Mutating an antibody Fv against Cas2

A lone phenylalanine, set in a helix among mostly charged neighbours, is the most distinctive residue of this site on the CRISPR-associated endoribonuclease Cas2 from a Thermoplasmatota archaeon.

Target: MYVVVVYDADSHEREIIRAILMRRLHWIQNSVFAGEVTQVAAKDLRDSLTKFVQESKVTFWMFDRKPDTFQIGTQDDEESIFM

Starting Fv: VH: QVQLPESGPRLVKPSETLSLTCSVSGESISGVLIMWTWIRQHPGKGLEWIGNIFFSGRTNYSPSLKTRLTISIDTSKNQFYLRLNSATAADTAVYYCARYSDPDPDDLSLNLAFNVWGQGTTVTVSS VL: DIVMTQSPLSLPVTPGEPASISCRSSQSLLRSSGKNYLDWYLQKPGQSPQLLIYLGSNRFSGVPDRFSGSGSGTYFTLKISRVEAEDVGVYYCMQDVTKRFTFGQGTKVEIK

Backbone model:
Amino acid sequence: MYVVVVYDADSHEREIIRAILMRRLHWIQNSVFAGEVTQVAAKDLRDSLTKFVQESKVTFWMFDRKPDTFQIGTQDDEESIFM
Amino acid sequence: QVQLPESGPRLVKPSETLSLTCSVSGESISGVLIMWTWIRQHPGKGLEWIGNIFFSGRTNYSPSLKTRLTISIDTSKNQFYLRLNSATAADTAVYYCARYSDPDPDDLSLNLAFNVWGQGTTVTVSS
Amino acid sequence: DIVMTQSPLSLPVTPGEPASISCRSSQSLLRSSGKNYLDWYLQKPGQSPQLLIYLGSNRFSGVPDRFSGSGSGTYFTLKISRVEAEDVGVYYCMQDVTKRFTFGQGTKVEIK
Repeated sequence: MYVVVVYDADSHEREIIRAILMRRLHWIQNSVFAGEVTQVAAKDLRDSLTKFVQESKVTFWMFDRKPDTFQIGTQDDEESIFM
Repeated sequence: QVQLPESGPRLVKPSETLSLTCSVSGESISGVLIMWTWIRQHPGKGLEWIGNIFFSGRTNYSPSLKTRLTISIDTSKNQFYLRLNSATAADTAVYYCARYSDPDPDDLSLNLAFNVWGQGTTVTVSS
Repeated sequence: DIVMTQSPLSLPVTPGEPASISCRSSQSLLRSSGKNYLDWYLQKPGQSPQLLIYLGSNRFSGVPDRFSGSGSGTYFTLKISRVEAEDVGVYYCMQDVTKRFTFGQGTKVEIK
């Protein structure tokens, strides 16, 4: 399955949320992570966020397949750092 | 090897503040997903979770103690602290600091649950 | 808060014989991932607690094979296949499904 996670983080929880999501997902842009995961891995992410996150909003969009995606604006980043 | 020695006064008078320090050695206290935790044990009784702190300053407190409890962290000293106001004889206990790390089945390292504890320090609240 | 209830609270044992400790929770410890967030700890006399079992059934590094954990949901068991003298102490179950960790009352295992 493919998952997109978008969040609005409390300042004390931002690094916690990022660390949890980086276990299974790729950073796409600020407050957005996405990637191909198993159903068990997606449930693990939700369980961890539920346990550690109190003041932030985290939204999961779950898809059977990666949706058609188009991005406008690129950063000159080293993709190997994030992939 | 990670060690968590507790320190502070062993005798506290009623109504005063119980204050303890946990000094973290062998590891930086700045681990993102580590809950630096206080647990206590009353004489002849079981273990009671008191509260914890993340390196960011985010805290979680036991509801029964929340109104009197402050846990704080100083990452530059690699220490975290317990402050319990308005102490009573009911606060007499052995106080442990402990390191909690949420289990990750893809990383079955030494950082699982409460796998590291301090030696404990006895605090007596009495006149 | 999740209430953890252990049975028995006192368990006199003869060395070489099996022992069994149960732990019951007021709510399911089974997360949606299929994992049970239940740990077992041993506090030997005069020592700090030490981790024995995590996630219901996994032995922590260095824990002897005679210790095993089982169960799911709201009922869990710690078994010692053949008790040794060094196994005396107080055993605690703990839930870590929530951030408000709660312990069972403890089971004191001692040589009779």

All structures and binding changes here were computed, and none was measured. HC and LC mark the antibody's heavy and light chains, each numbered sequentially; residues without either label belong to Cas2.

Round 1. HC L33Y came with LC S32F/D96K. HC Leu33 had packed against Ile16, Ala19 and Ile20, LC Ser32 had hydrogen-bonded to Asp47, and LC Asp96 had made a backbone hydrogen bond with Lys51. Predicted affinity was far lower, and the model could not place the antibody reliably. Crowding by the rings or repulsion from Lys51 could have been responsible.

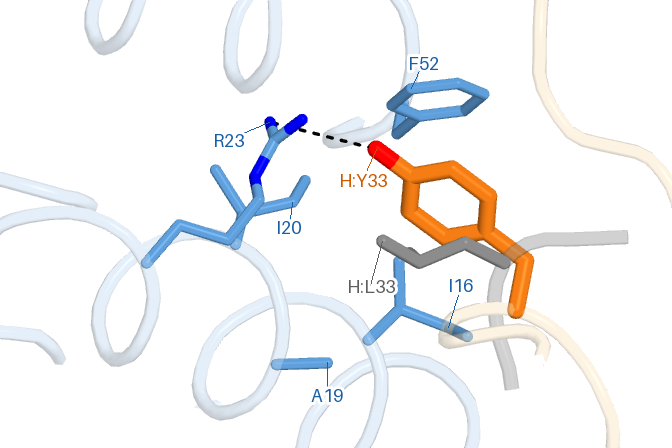
HC L33Y near Ile16, Ala19 and Ile20, with the old side chain gray, the new one orange and target residues blue. In every panel, a dashed line is a polar contact in that particular model; the description keeps to bonds found in a majority of the models.

Round 2. HC S56Q/Y100E and LC R31H replaced hydrogen-bond partners of His12 and Lys51 and a contact with Asp47, respectively. The predicted effect was strongly negative. No dependable binding mode emerged, so the contacts could not identify a cause.

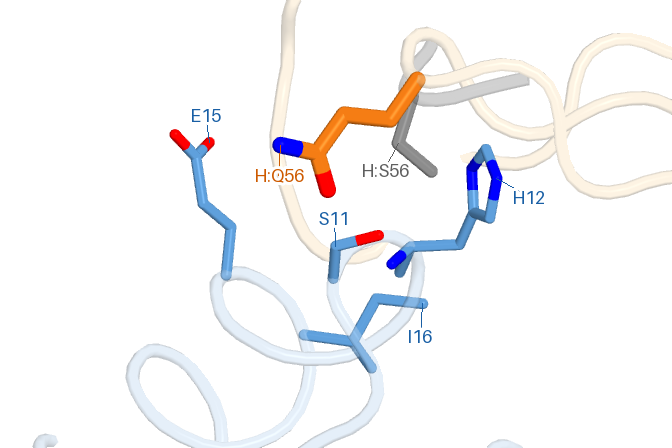
HC S56Q near His12, Glu15 and Ile16.

Round 3. HC M35Y and LC K35N changed a methionine resting on Phe52 and a lysine salt-bridged to Asp44. The variant ranked lower. The tyrosine reached Ile16 and Phe52, but HC Phe54 lost Phe52, and the short, neutral asparagine only grazed Asp44. The lost charge pair or the disturbed packing may have outweighed the new contact.

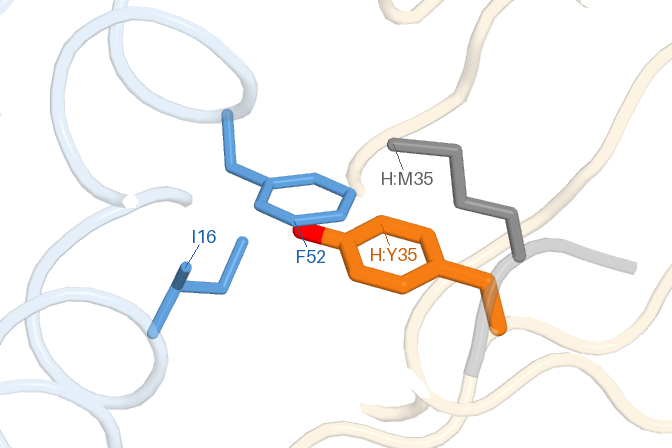
HC M35Y with Ile16 and Phe52.

Round 4. HC L33K alone put a charge where leucine had covered Ile16, Ala19 and Ile20. It was expected to reduce affinity sharply. The modelled complex was too uncertain to read, but this greasy patch offers nothing to compensate for stripping water from a lysine.

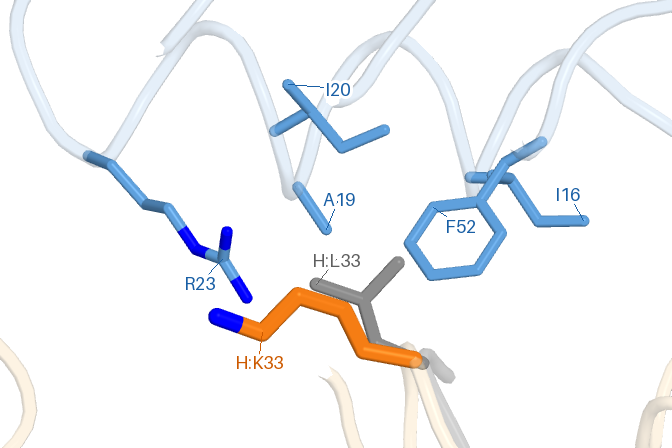
HC L33K laid onto the earlier design's pose, near Ile16, Ala19 and Ile20.

Round 5. LC V97L/K99L altered a valine at the edge of Lys51 and a lysine lying against Gln54. Predicted affinity was higher, making this the best design so far. LC Leu97 stayed marginal, while LC Leu99 packed on Lys51 and Phe52, and HC Asp102 switched its salt bridge from Lys51 to Arg23. Leucine plausibly suited the ring and the lysine's hydrocarbon stem, though neither mutation was tested alone.

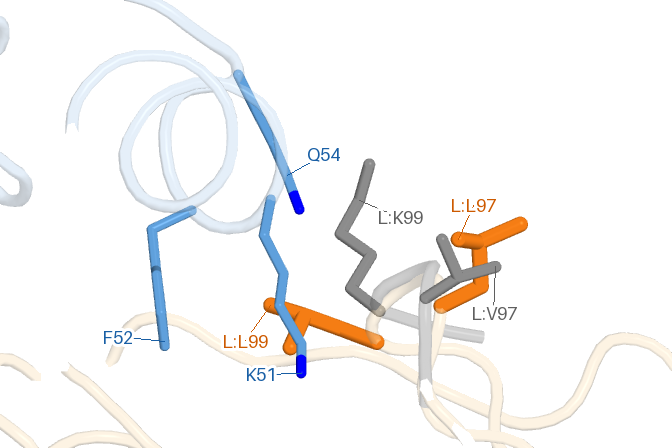
LC V97L/K99L with Lys51, Phe52 and Gln54.

Round 6. HC N60S and LC R31H replaced an asparagine by then hydrogen-bonded to Gln54 and an arginine packed on Asp47. The pair ranked lower than the round 5 design. The histidine hydrogen-bonded to Asp47, but LC Ser32 lost its bonds there, and the shorter HC Ser60 made no lasting contact. Either loss could have mattered.

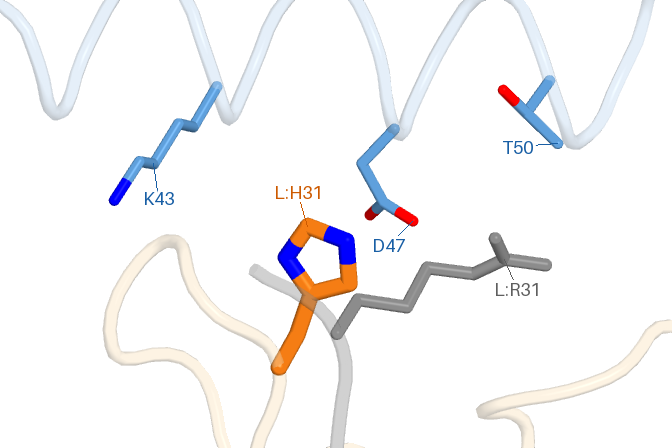
LC R31H near Lys43, Asp47 and Thr50.

Round 7. HC F55Y added a hydroxyl to a ring that lay against Glu15. Predicted affinity was essentially unchanged, and the mutation was not kept. The tyrosine hydrogen-bonded to Glu15, perhaps gaining little because water already serves an exposed carboxylate well.

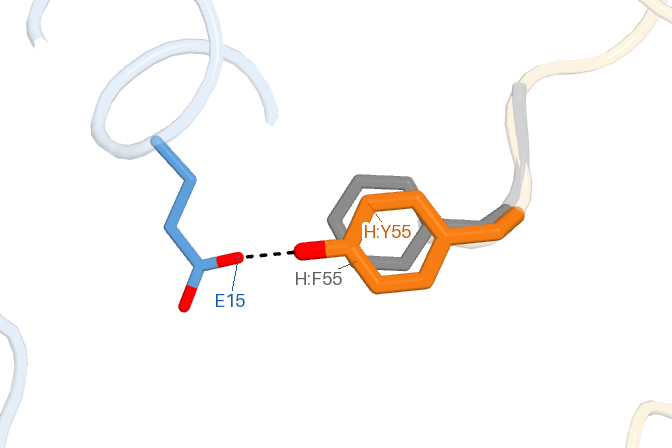
HC F55Y beside Glu15.

Round 8. HC M35L/F55Y/F114I combined that same swap beside Glu15 with mutations of two residues that had no stable target contact in the best design so far. The predicted effect was positive, and all three were carried forward. HC Leu35 brushed Phe52, HC Tyr55 brushed Glu15, and HC Ile114 stayed off the target. Nearby, HC Leu33 gained Phe52, and HC Phe54 and Ser56 gained contacts with His12. Since F55Y alone had been neutral, the other mutations may have helped by repacking the loops.

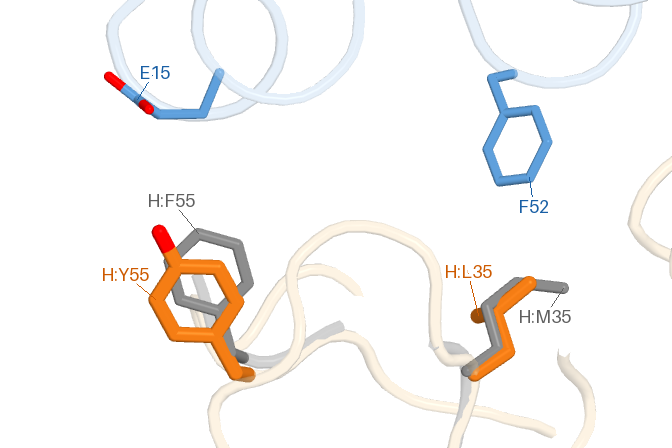
HC M35L/F55Y with Phe52 and Glu15.

Round 9. HC L110I was paired with LC S33N. The leucine had packed on Ile20 and Arg23; the serine had sat among Lys43, Asp44 and Asp47, bonding to Asp47 through both backbone and side chain. This variant ranked lower. The isoleucine additionally reached Ser48 and Phe52, but HC Leu33 lost Phe52, and the asparagine bonded to Asp44 while keeping only the backbone bond to Asp47. The new contacts apparently did not repay those displaced.

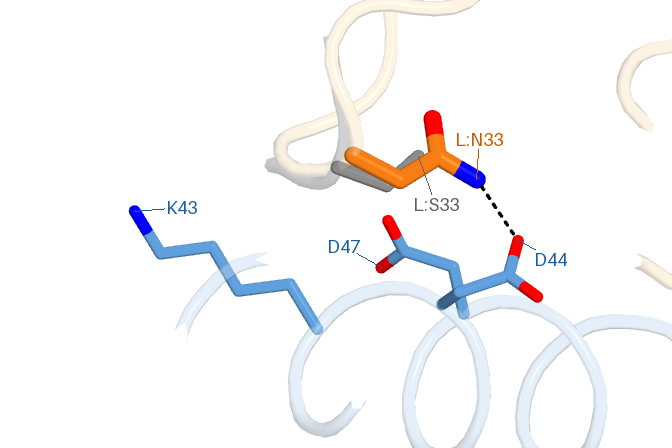
LC S33N among Lys43, Asp44 and Asp47.

Round 10. LC S33Y alone replaced the same Asp47-bonded serine. Predicted affinity came out lower. The ring lay against Val40, Lys43 and Asp44, but its position no longer engaged Asp47, and LC Ser32 lost its backbone bond there too. Tyrosine was probably too large for the loop's close approach.

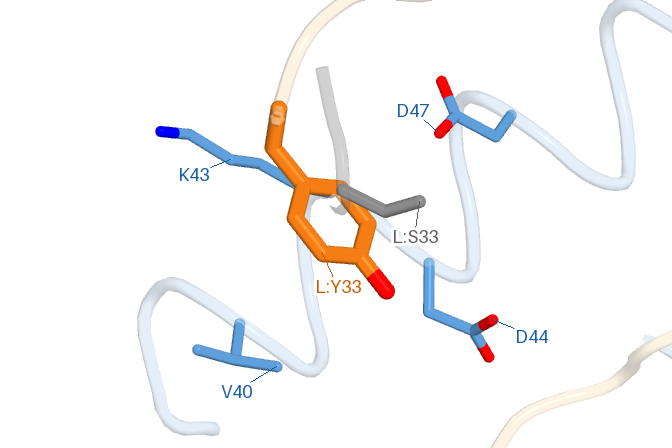
LC S33Y with Val40, Lys43, Asp44 and Asp47.

Round 11. HC L33E/S56Q changed the leucine spanning Ile16, Ala19, Ile20 and Phe52, and the serine bonded to His12. The variant ranked far lower. The glutamate left the hydrophobic patch for salt bridges with Arg23 and Arg24, the glutamine moved to Glu15, and HC Val32 and Phe54 also lost contacts. New charge pairs seemed a poor exchange for that packing, although S56Q may have shared the blame.

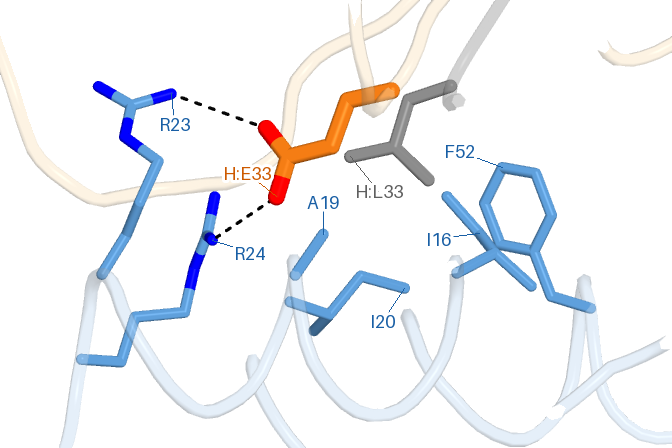
HC L33E near Ile16, Ile20, Arg23, Arg24 and Phe52.

Round 12. HC L110K replaced the leucine lying on Ile20 and Arg23. Its predicted effect was negative. The lysine scarcely reached Arg23, and several HC contacts with His12 disappeared. A positive charge was likely unwelcome beside both an isoleucine and an arginine.

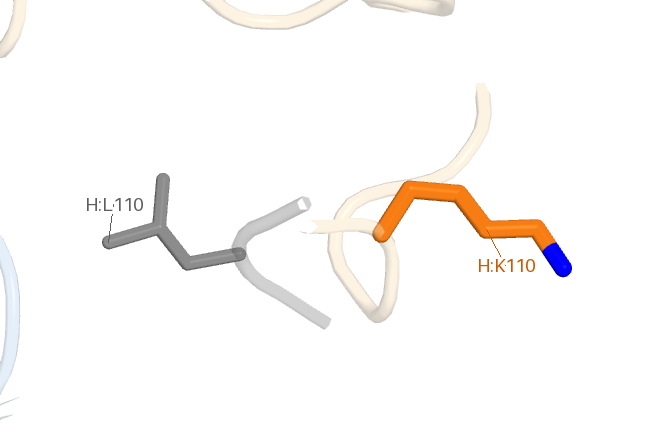
HC L110K, with the old binder laid onto the new pose and no target residue close enough to draw.

Round 13. LC T98I mutated a threonine that only skimmed Lys51. The ranking hardly moved, and threonine stayed. The isoleucine made no persistent contact, suggesting that this position contributed little.

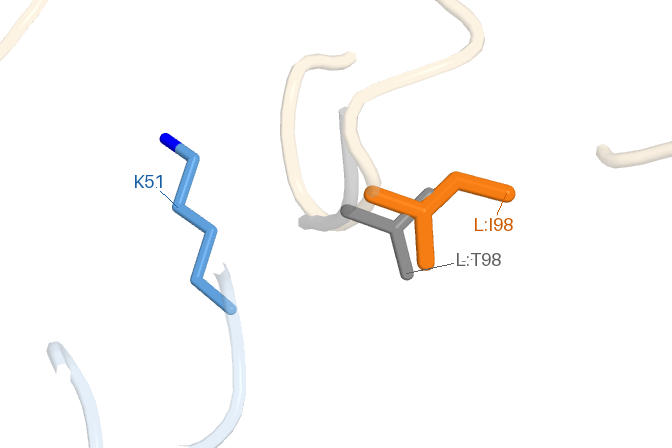
LC T98I near Lys51.

Round 14. HC L35T/D102V and LC L99Y replaced, in turn, a light contact with Phe52, the salt bridge to Arg23, and packing on Lys51 and Phe52. Together they were expected to reduce affinity greatly. The threonine lost touch with the target, the valine only grazed Arg23, and the tyrosine kept Phe52 but not Lys51. Losing a charge pair and nonpolar packing at once probably explained the drop.

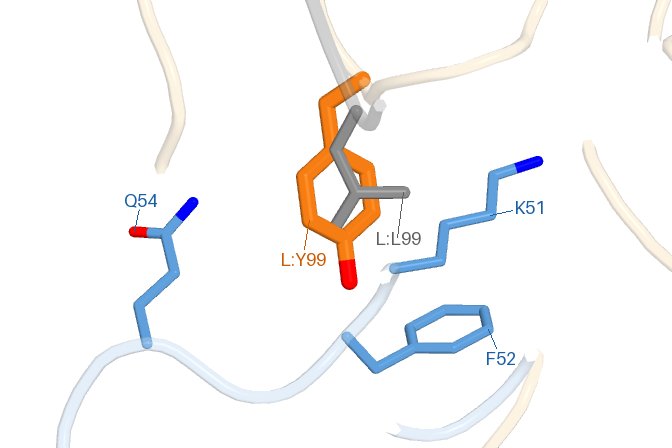
LC L99Y with Lys51, Phe52 and Gln54.

Round 15. LC S33R put an arginine in place of the serine bonded to Asp47. Predicted affinity was lower. Despite the nearby Asp44 and Asp47, the arginine found no stable partner, and LC Ser32 again lost its backbone bond. As with tyrosine, fit seemed to be the problem.

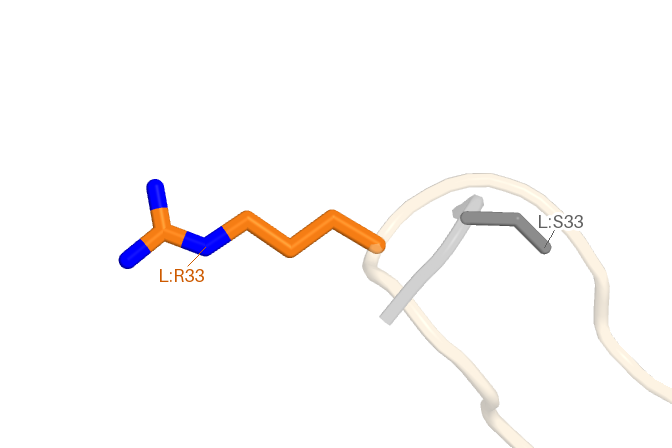
LC S33R, with the old binder laid onto the new pose and no target residue close enough to draw.

Round 16. HC P103V mutated a CDR-H3 proline with no lasting target contact. It was expected to enhance affinity and was kept. The valine also stayed off the target, while HC Tyr55 gained a hydrogen bond to Glu15. The contacts did not really explain the result; removing proline may have let the loop settle differently.

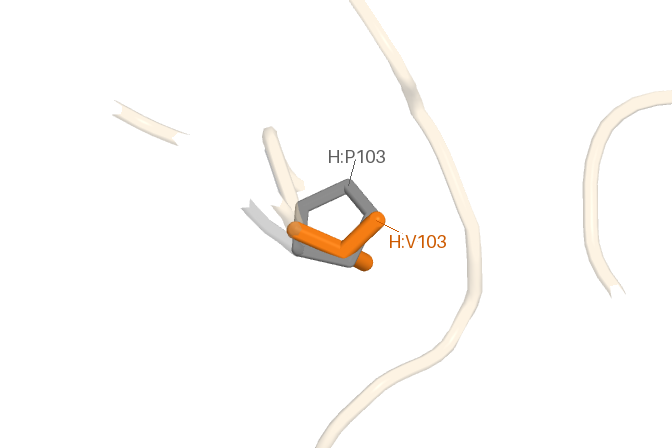
HC P103V, with no target residue close enough to draw.

The best design overall carried HC M35L/F55Y/P103V/F114I and LC V97L/K99L. It ranked far higher than the start, with a confidently modelled interface.

Final Fv: VH: QVQLPESGPRLVKPSETLSLTCSVSGESISGVLILWTWIRQHPGKGLEWIGNIFYSGRTNYSPSLKTRLTISIDTSKNQFYLRLNSATAADTAVYYCARYSDVDPDDLSLNLAINVWGQGTTVTVSS VL: DIVMTQSPLSLPVTPGEPASISCRSSQSLLRSSGKNYLDWYLQKPGQSPQLLIYLGSNRFSGVPDRFSGSGSGTYFTLKISRVEAEDVGVYYCMQDLTLRFTFGQGTKVEIK

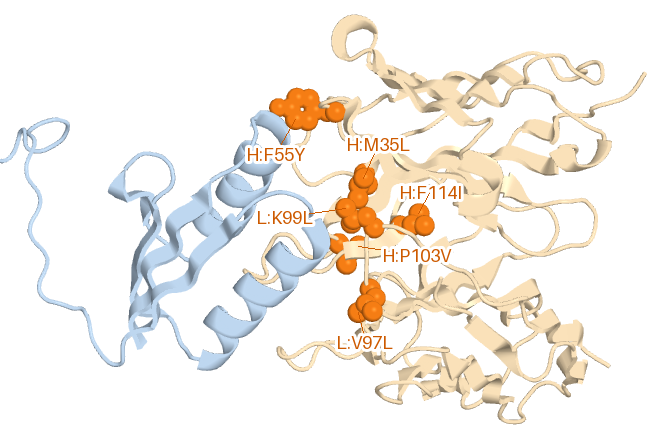
The final complex, with Cas2 pale blue, the Fv pale orange and side chains that differ from the start as orange spheres.

For this target, the predictions favor a nonpolar centre with a well-fitted polar rim. Ile16, Ala19, Ile20 and Phe52 want hydrophobic cover, provided by leucine at HC 33, with HC Phe54, Leu110 and Leu112 and LC Leu99 also gathered around Phe52. Asp47 is best served by small hydrogen-bonding residues, the serines at LC 32 and 33, and His12 was paired with another, HC Ser56. The final model also matched Arg23 with HC Asp102, Asp44 with LC Lys35, and Lys51 with LC Asp96 and HC Tyr100, although these positions were only mutated in combinations.

The predictions argue against charge at HC 33, lysine at HC 110 and bulky side chains at LC 33. Nor did an added hydrogen bond or salt bridge guarantee higher predicted affinity, particularly when existing packing was lost along the way.